Researcher: A tyrosine on one of the target's helices is ringed by nanobody side chains. The target is the pentacotripeptide-repeat region of a wheat PRORP domain-containing protein.

Target sequence: MMEHNGLTPDEQSYTVLTGALCKAGRREEAYSFLVRKGVPLTKIQYTTLIDGFSKAGNSDIAAALIESMVSEGCTPDKYTYSVLLHALCKQKKLREAFPILDQMTQRGIKCTTVAYTTLMNEMLREGKEDRAKRMFDEMVS

Starting nanobody, numbered sequentially along the chain: QVQLQESGGGLVQAGGSLRLSCAASGNPRLLFLMGWYRQAPGKEREFVAAIWTSGTTDYADSVKGRFTISRDNAKNTVYLQMNSLKPEDTAVYYCASGRGDYWGQGTQVTVSS

Structure prediction before any mutation:
């Protein structure tokens, strides 16, 4: 039974297709396809979509997809948030990262070490030393 | 959060037309994808059409060519123009945001032969 792997055969195929479409820049098509299937999206599918929209500069859609995860009872984890945070830092959108960090804190989710390091470096470049120190303290605690 | 209010349902003869409206309020970030679903008596709710803020649309095969979804982003309102209506289109039509994270109350469409 494919279900004992935590995914059905259709879910595994949908995940592969979602990744391929996102890699091809067809993110809206990937999401619409999953919506038409009418089954709950998996955490992997959500994270793949969030990564795709984040890299394309659609951070508002990526953030809304995280909210959709929560409303469906699918719990975002540190990897879910890290793809969005990494993209925001790369795009020099540090101001948009702060609400995401606040949301993570409210949900008890710590960033990945890589995400913390990336954010700390960007905060130091912008002269936000107090915030960078708080992030360091959070990372090592 | 989001509140959705459908309107425009009613009774119409086969071959006729109706235009449904869905006014959305609340967090506009959650309105990036909006759509219509329908549920006939004794049947499961089914997808009808969806539209992105970008204007990209998607339709169920059963309504392609007859139904047109559109949106006015300034008014946060989504429309479903239903032409060439058939008795099998009889259902309660629901407006939804995203994957159905938020739903309206539904509006009845009845197509008589």
């Amino acid at each position: 039974m494919m279900e004992h792997n935590g995914l059905t055969p259709d879910e595994q195929s949908y995940t592969v297709l979602t990744g391929a479409l996102c890699k091809a820049g067809r993110r809206e098509e990937a999401y619409s396809f999953l919506v038409r299937k009418g089954v709950p999206l998996t955490k992997i599918q959500y994270t793949t979509l969030i990564d795709g929209f984040s890299k394309a500069g659609n951070s508002d859609i990526a953030a809304a997809l995280i909210e959709s995860m929560v409303s469906e009872g699918c719990t975002p984890d540190k990897y879910t948030y890290s793809v969005l945070l990494h993209a925001l830092c790369k795009q020099k959108k540090l101001r948009e990262a702060f609400p995401i960090l606040d949301q993570m804190t409210q949900r008890g989710i710590k960033c990945t070490t890589v995400a913390y390091t990336t954010l700390m470096n960007e905060m130091l470049r912008e002269g936000k030393e107090d915030r960078a120190k708080r992030m360091f303290d959070e990372m090592v605690s | 959060q989001v509140q959705l209010q459908e309107s425009g349902g009613g009774l119409v003869q086969a071959g006729g037309s109706l235009r449904l409206s869905c006014a959305a309020s609340g967090n506009p970030r959650l309105l990036f994808l909006m759509g219509w679903y329908r549920q006939a008596p004794g049947k499961e709710r089914e997808f009808v059409a969806a539209i992105w803020t970008s204007g990209t649309t998607d339709y169920a095969d059963s309504v392609k060519g007859r139904f047109t979804i559109s949106r006015d982003n300034a008014k946060n309102t989504v429309y479903l123009q239903m032409n060439s209506l058939k008795p099998e289109d009889t259902a309660v039509y629901y407006c939804a945001s995203g994957r159905g994270d938020y739903w309206g109350q539904g509006t009845q469409v009845t197509v008589s032969s």

Modeller: That tyrosine is the target's Y31, flanked by a hydrophobic patch and scattered charges. Every structure and binding outcome here is computed, not measured.

Researcher: The first step is W52R, in CDR2. The tryptophan rests against the target's E28, Y31 and F53 and hydrogen-bonds to its S32. Can the variant out-bind the starting design?

Modeller: No, it is predicted to fall far short, with no reliable placement on the target. Arginine might complement the nearby acid, but probably cannot replace a ring among aromatic neighbours.

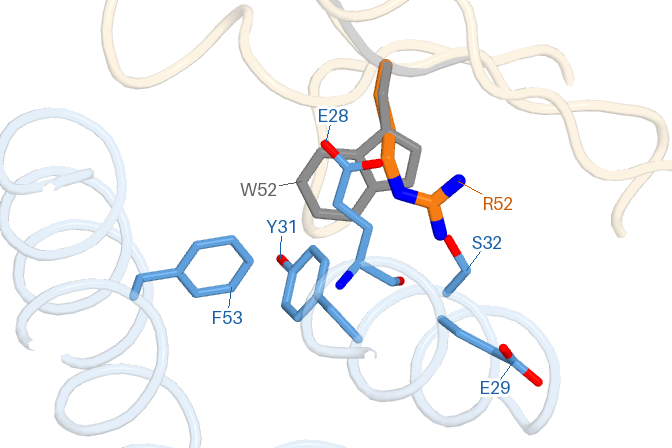
W52R laid onto the earlier pose near target E28, Y31, S32 and F53, with the old side chain gray, the new orange and target residues blue. Here and below, any dashes link polar atoms that lie close in one sampled model; the text counts only contacts that most of the models share.

Researcher: In CDR1, L33 touches the target's Y31. Would L33Y be a step backward?

Modeller: No, a predicted step forward, and it becomes the working design. Tyrosine keeps that contact and also reaches the target's V35, so the longer ring probably covers more of the helix.

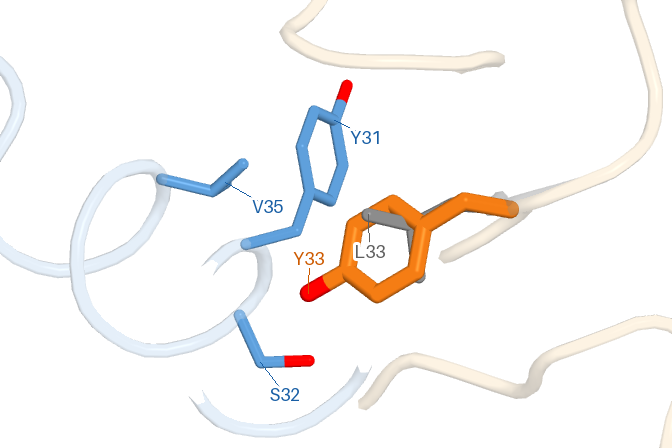
L33Y with target Y31, S32 and V35.

Researcher: R29, also in CDR1, lies against the target's D60 and A63. Would R29Y leave the nanobody binding any differently?

Modeller: Yes, far more weakly in the prediction. Tyrosine retains only the D60 contact. A flexible, positive side chain probably suits this acidic stretch better than a rigid, neutral ring.

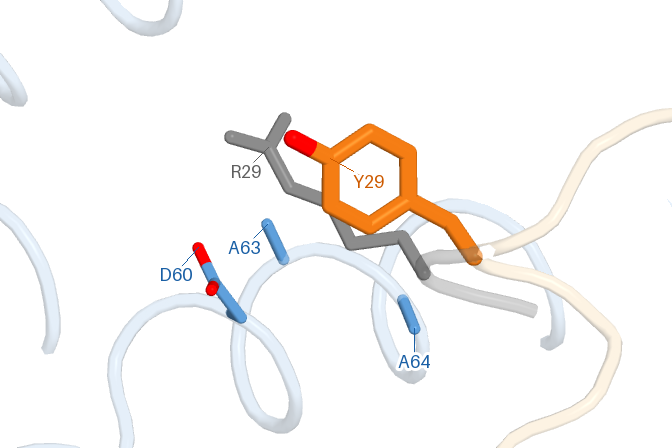
R29Y with target D60, A63 and A64.

Researcher: W52 still sits against the target's E28, Y31, S32 and F53. Does W52N sacrifice binding strength?

Modeller: Yes, a great deal of predicted strength, and no dependable pose emerges. Asparagine can hydrogen-bond, but presumably leaves the ring's space unfilled.

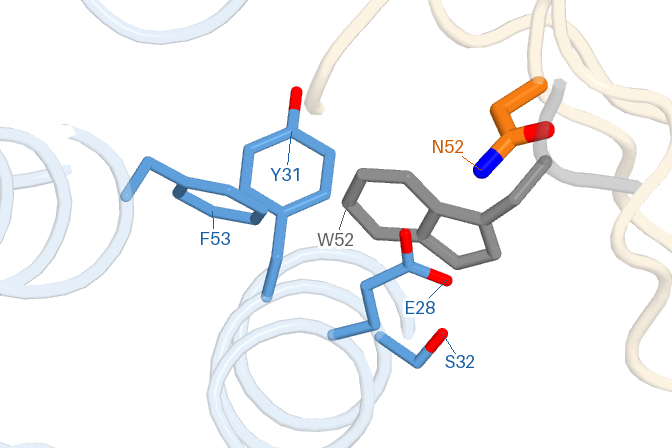
W52N with target E28, Y31, S32 and F53.

Researcher: D58 in CDR2 forms a salt bridge with the target's R36. How's binding affected by D58W?

Modeller: Very negatively, by prediction. Tryptophan touches the target's E29 and hydrogen-bonds to its S32, but leaves R36. The new contacts apparently cannot repay the lost charge pair.

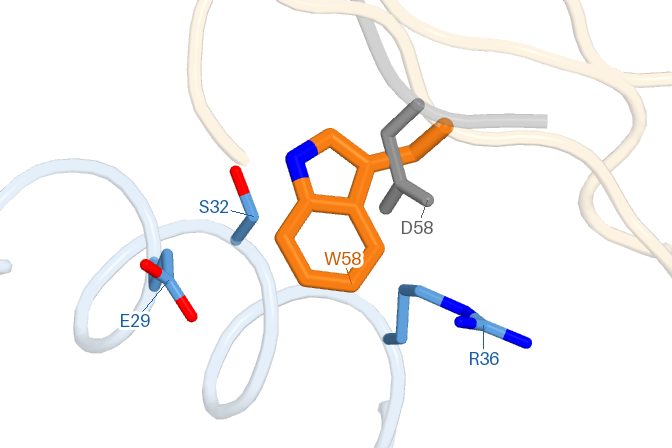
D58W with target E29, S32 and R36.

Researcher: D58T puts a small polar residue in place of that same partner of R36. It would impair recognition of the target. True?

Modeller: True, predicted recognition is impaired. Threonine only grazes the target's S32 and R36. Both a large and a small neutral replacement lose, suggesting the negative charge matters.

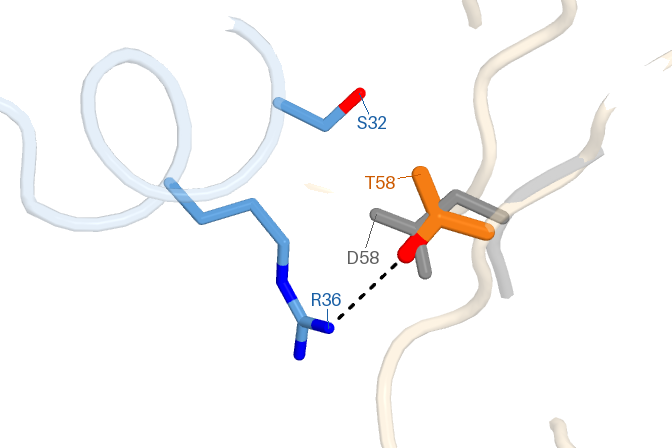
D58T with target S32 and R36.

Researcher: F32 in CDR1 nestles among the target's Y31, I61, A64 and L65. Can the F32V variant out-bind the working design?

Modeller: No, it falls far short in the prediction, and its position on the target is uncertain. Valine is hydrophobic too, but probably too short to span this patch.

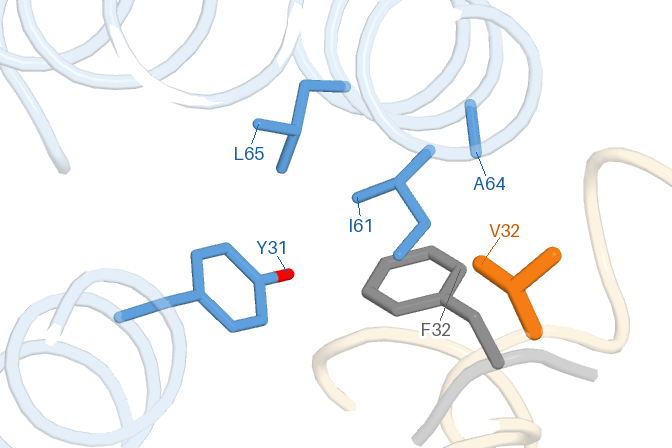
F32V with target Y31, I61, A64 and L65.

Researcher: S54 in CDR2 hydrogen-bonds to the target's E28. Would S54L be a step backward?

Modeller: Yes, modelled binding worsens. Leucine reaches the target's I61 but cannot bond to E28, and the binder's T56 loses its bond to that glutamate too. Hydrophobic contact seems a poor trade for those polar links.

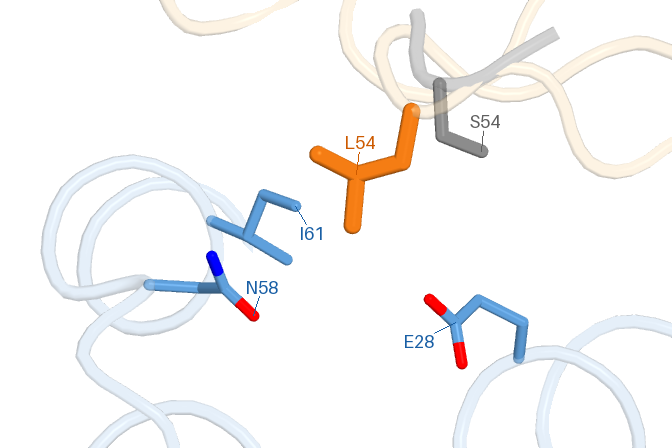
S54L with target E28, N58 and I61.

Researcher: R99 in CDR3 touches the target's V35 and L41, hydrogen-bonds to Y31 and the V39 backbone, and forms a salt bridge with E72. Would R99Y change binding?

Modeller: Yes, the variant is expected to bind more weakly. Tyrosine merely brushes the target's Y31 and S68. It probably cannot match arginine's combination of a long nonpolar stem and a charged, hydrogen-bonding tip.

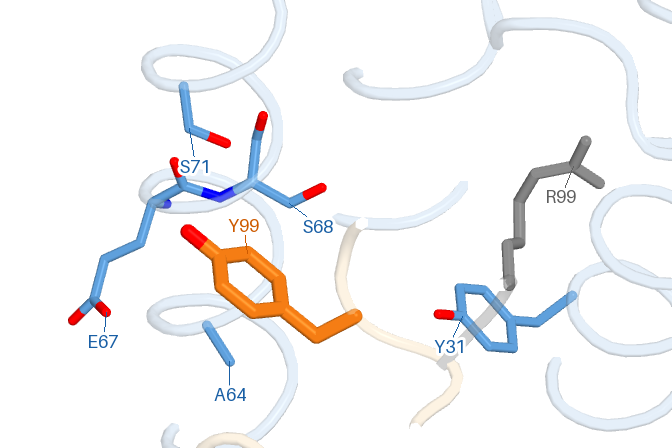
R99Y, with the old binder laid onto the new pose, near target Y31, A64, E67, S68 and S71.

Researcher: W52F changes the ring that meets the target's E28, Y31 and F53 and hydrogen-bonds to its S32. Does it sacrifice strength?

Modeller: No, predicted strength improves, and the edit joins L33Y in the working design. Phenylalanine touches the target's E28, Y31 and S32, while the binder's Y33 picks up a hydrogen bond to S32. The smaller ring may preserve aromatic packing while letting its neighbour settle in.

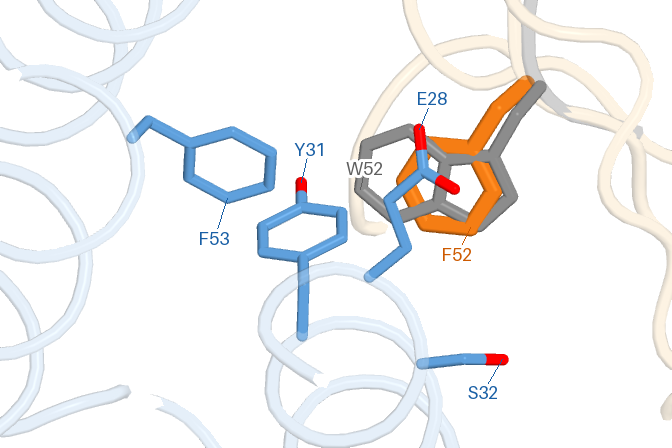
W52F with target E28, Y31, S32 and F53.

Researcher: F52 now lies against the target's E28, Y31 and S32. How's binding affected by F52Y?

Modeller: Very negatively, in the model. Tyrosine hydrogen-bonds to the target's S32 and the backbone at E28 and S32, but the binder's Y33 and D58 lose their bonds to S32. The added hydroxyl may disrupt a better arrangement, though the contacts hardly explain so large a drop.

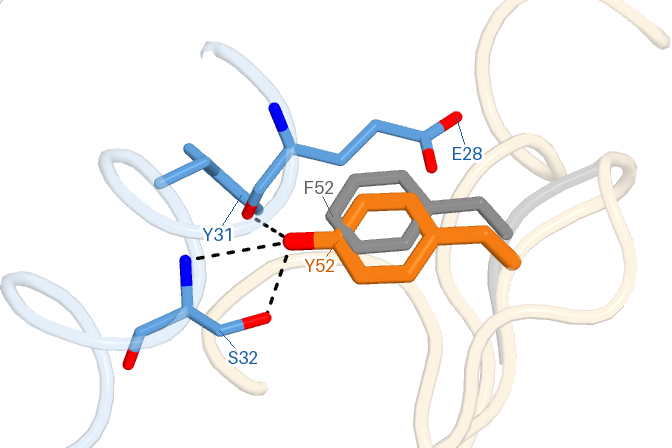
F52Y with target E28, Y31 and S32.

Researcher: Y33 covers the target's Y31, S32 and V35, with its hydrogen bond to S32. Y33D would impair recognition. True?

Modeller: True, predicted recognition suffers badly, and no trustworthy pose remains. Aspartate removes the ring and probably forces a charge against largely nonpolar surface.

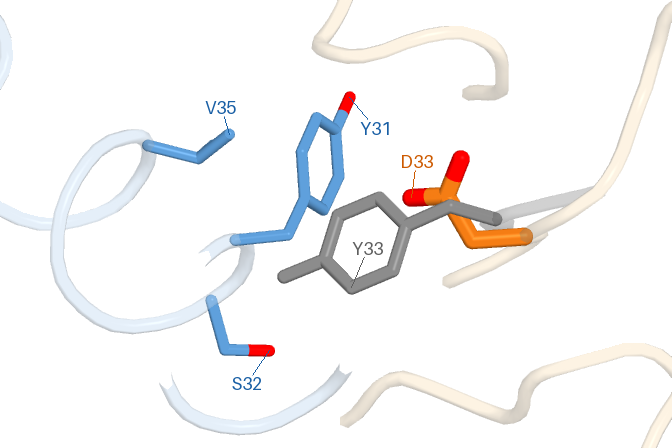
Y33D with target Y31, S32 and V35.

Researcher: Y33T offers an uncharged hydroxyl in place of that tyrosine on the target's Y31, S32 and V35. Can it out-bind the working design?

Modeller: No, it is computed to fall far short. Threonine touches only the target's Y31, and the binder's R29 switches its salt bridge from E67 to D60. A hydroxyl seems of little use here without the ring's reach.

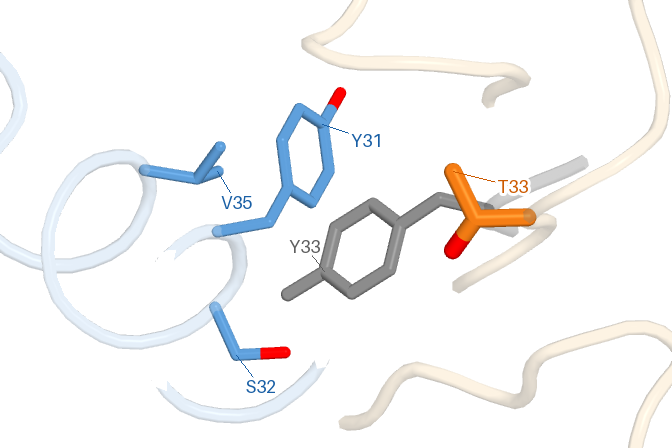
Y33T with target Y31, S32 and V35.

Researcher: S54 still hydrogen-bonds to the target's E28. Would S54N be a step backward?

Modeller: No, the prediction moves forward, and the working design takes this edit too. Asparagine keeps the E28 bond, adds one to the target's N58 and touches its I61. The amide apparently supplies leucine's reach while staying polar. The binder's F52 also gains contact with the target's F53.

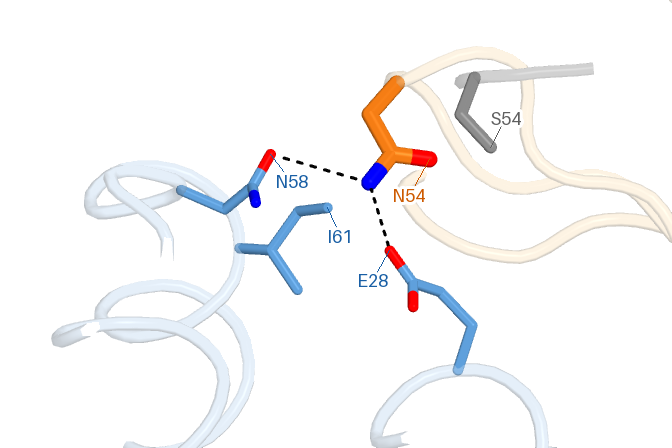
S54N with target E28, N58 and I61.

Researcher: R99 currently touches the target's L41, bonds to its V39 backbone and pairs with its E72. Would R99F leave binding any different?

Modeller: Yes, far weaker by prediction. Phenylalanine finds plenty of hydrophobic company in the target's Y31, L34, V35, L41 and L65, but gives up the salt bridge and backbone bond. As with tyrosine, losing those probably outweighs what a ring offers.

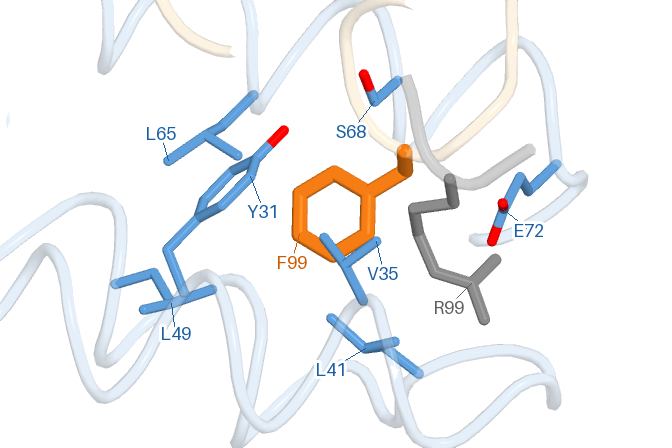
R99F with target Y31, V35, L41, L49, L65, S68 and E72.

Researcher: In the working design, R29 forms a salt bridge with the target's E67. Does R29I sacrifice strength?

Modeller: Yes, predicted strength drops. Isoleucine lies against the target's A63, A64 and E67 but offers no charge. Together with R29Y, that suggests this acidic stretch prefers a positive partner.

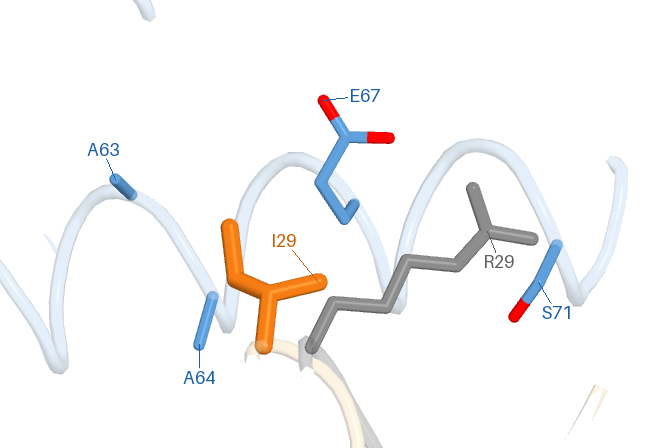
R29I with target A63, A64, E67 and S71.

Researcher: Y33 still spans the target's Y31, S32 and V35. How's binding affected by Y33W?

Modeller: Negatively, the model says. Tryptophan keeps contact with the target's Y31 and V35 and still hydrogen-bonds to S32, but the binder's D58 loses its own S32 bond. The bulkier ring may disturb that shared site, though the contact changes are small.

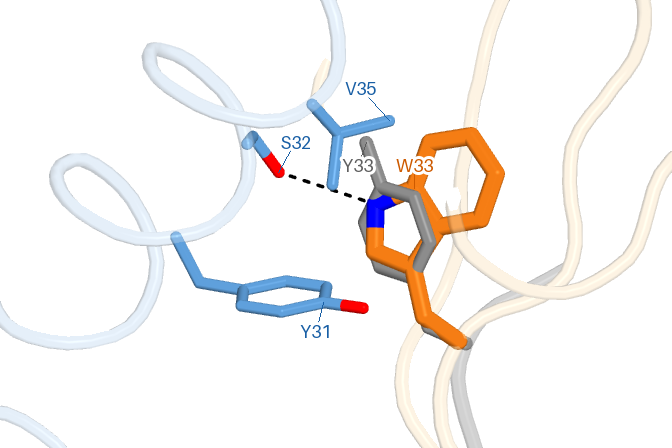
Y33W with target Y31, S32 and V35.

Researcher: N54 hydrogen-bonds to the target's E28 and N58 and touches its I61. N54L would impair recognition. True?

Modeller: True, expected recognition is impaired. Leucine is similar in size and keeps the I61 contact, but the hydrogen bonds go. That points to the amide's polarity, more than its bulk, as the source of its advantage.

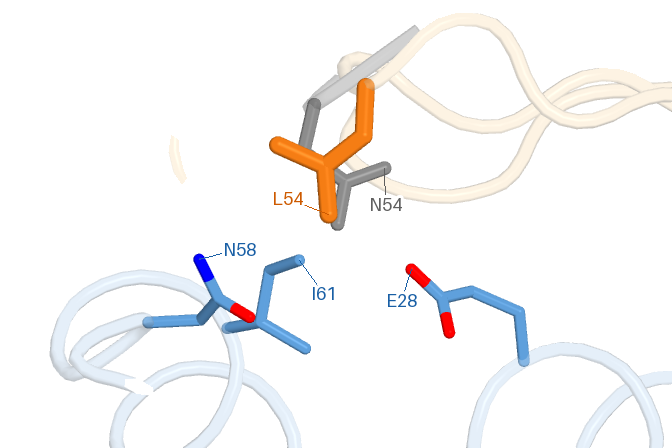
N54L with target E28, N58 and I61.

Researcher: Which design comes out best overall?

Modeller: The one carrying L33Y, W52F and S54N. It is predicted to bind far better than the start, with a confidently modelled interface.

Final sequence: QVQLQESGGGLVQAGGSLRLSCAASGNPRLLFYMGWYRQAPGKEREFVAAIFTNGTTDYADSVKGRFTISRDNAKNTVYLQMNSLKPEDTAVYYCASGRGDYWGQGTQVTVSS

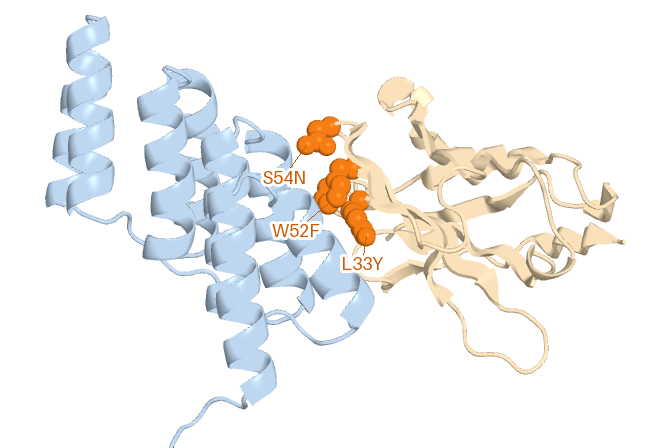
The final complex, with the target pale blue, the binder pale orange and side chains that differ from the start as orange spheres.

Researcher: What does this target want from a binder?

Modeller: The predictions favor well-fitted aromatic rings around the target's Y31. The binder's F32 covers the patch formed with I61, A64 and L65, its Y33 reaches V35 and bonds to S32, and its F52 sits against E28 and F53. Shrinking any of these to a small residue is heavily penalized, but bigger is not always better: tryptophan trails tyrosine at 33 and phenylalanine at 52, where an added hydroxyl is also costly.

Around that core, they favor complementary polar partners: the binder's R29 for the target's E67, D58 for R36, R99 for E72 and the V39 backbone, and N54 for E28 and N58. They argue against putting a charge at binder positions 33 or 52, and against trading the surrounding salt bridges and hydrogen bonds for hydrophobic contact, even when the replacement touches more of the target.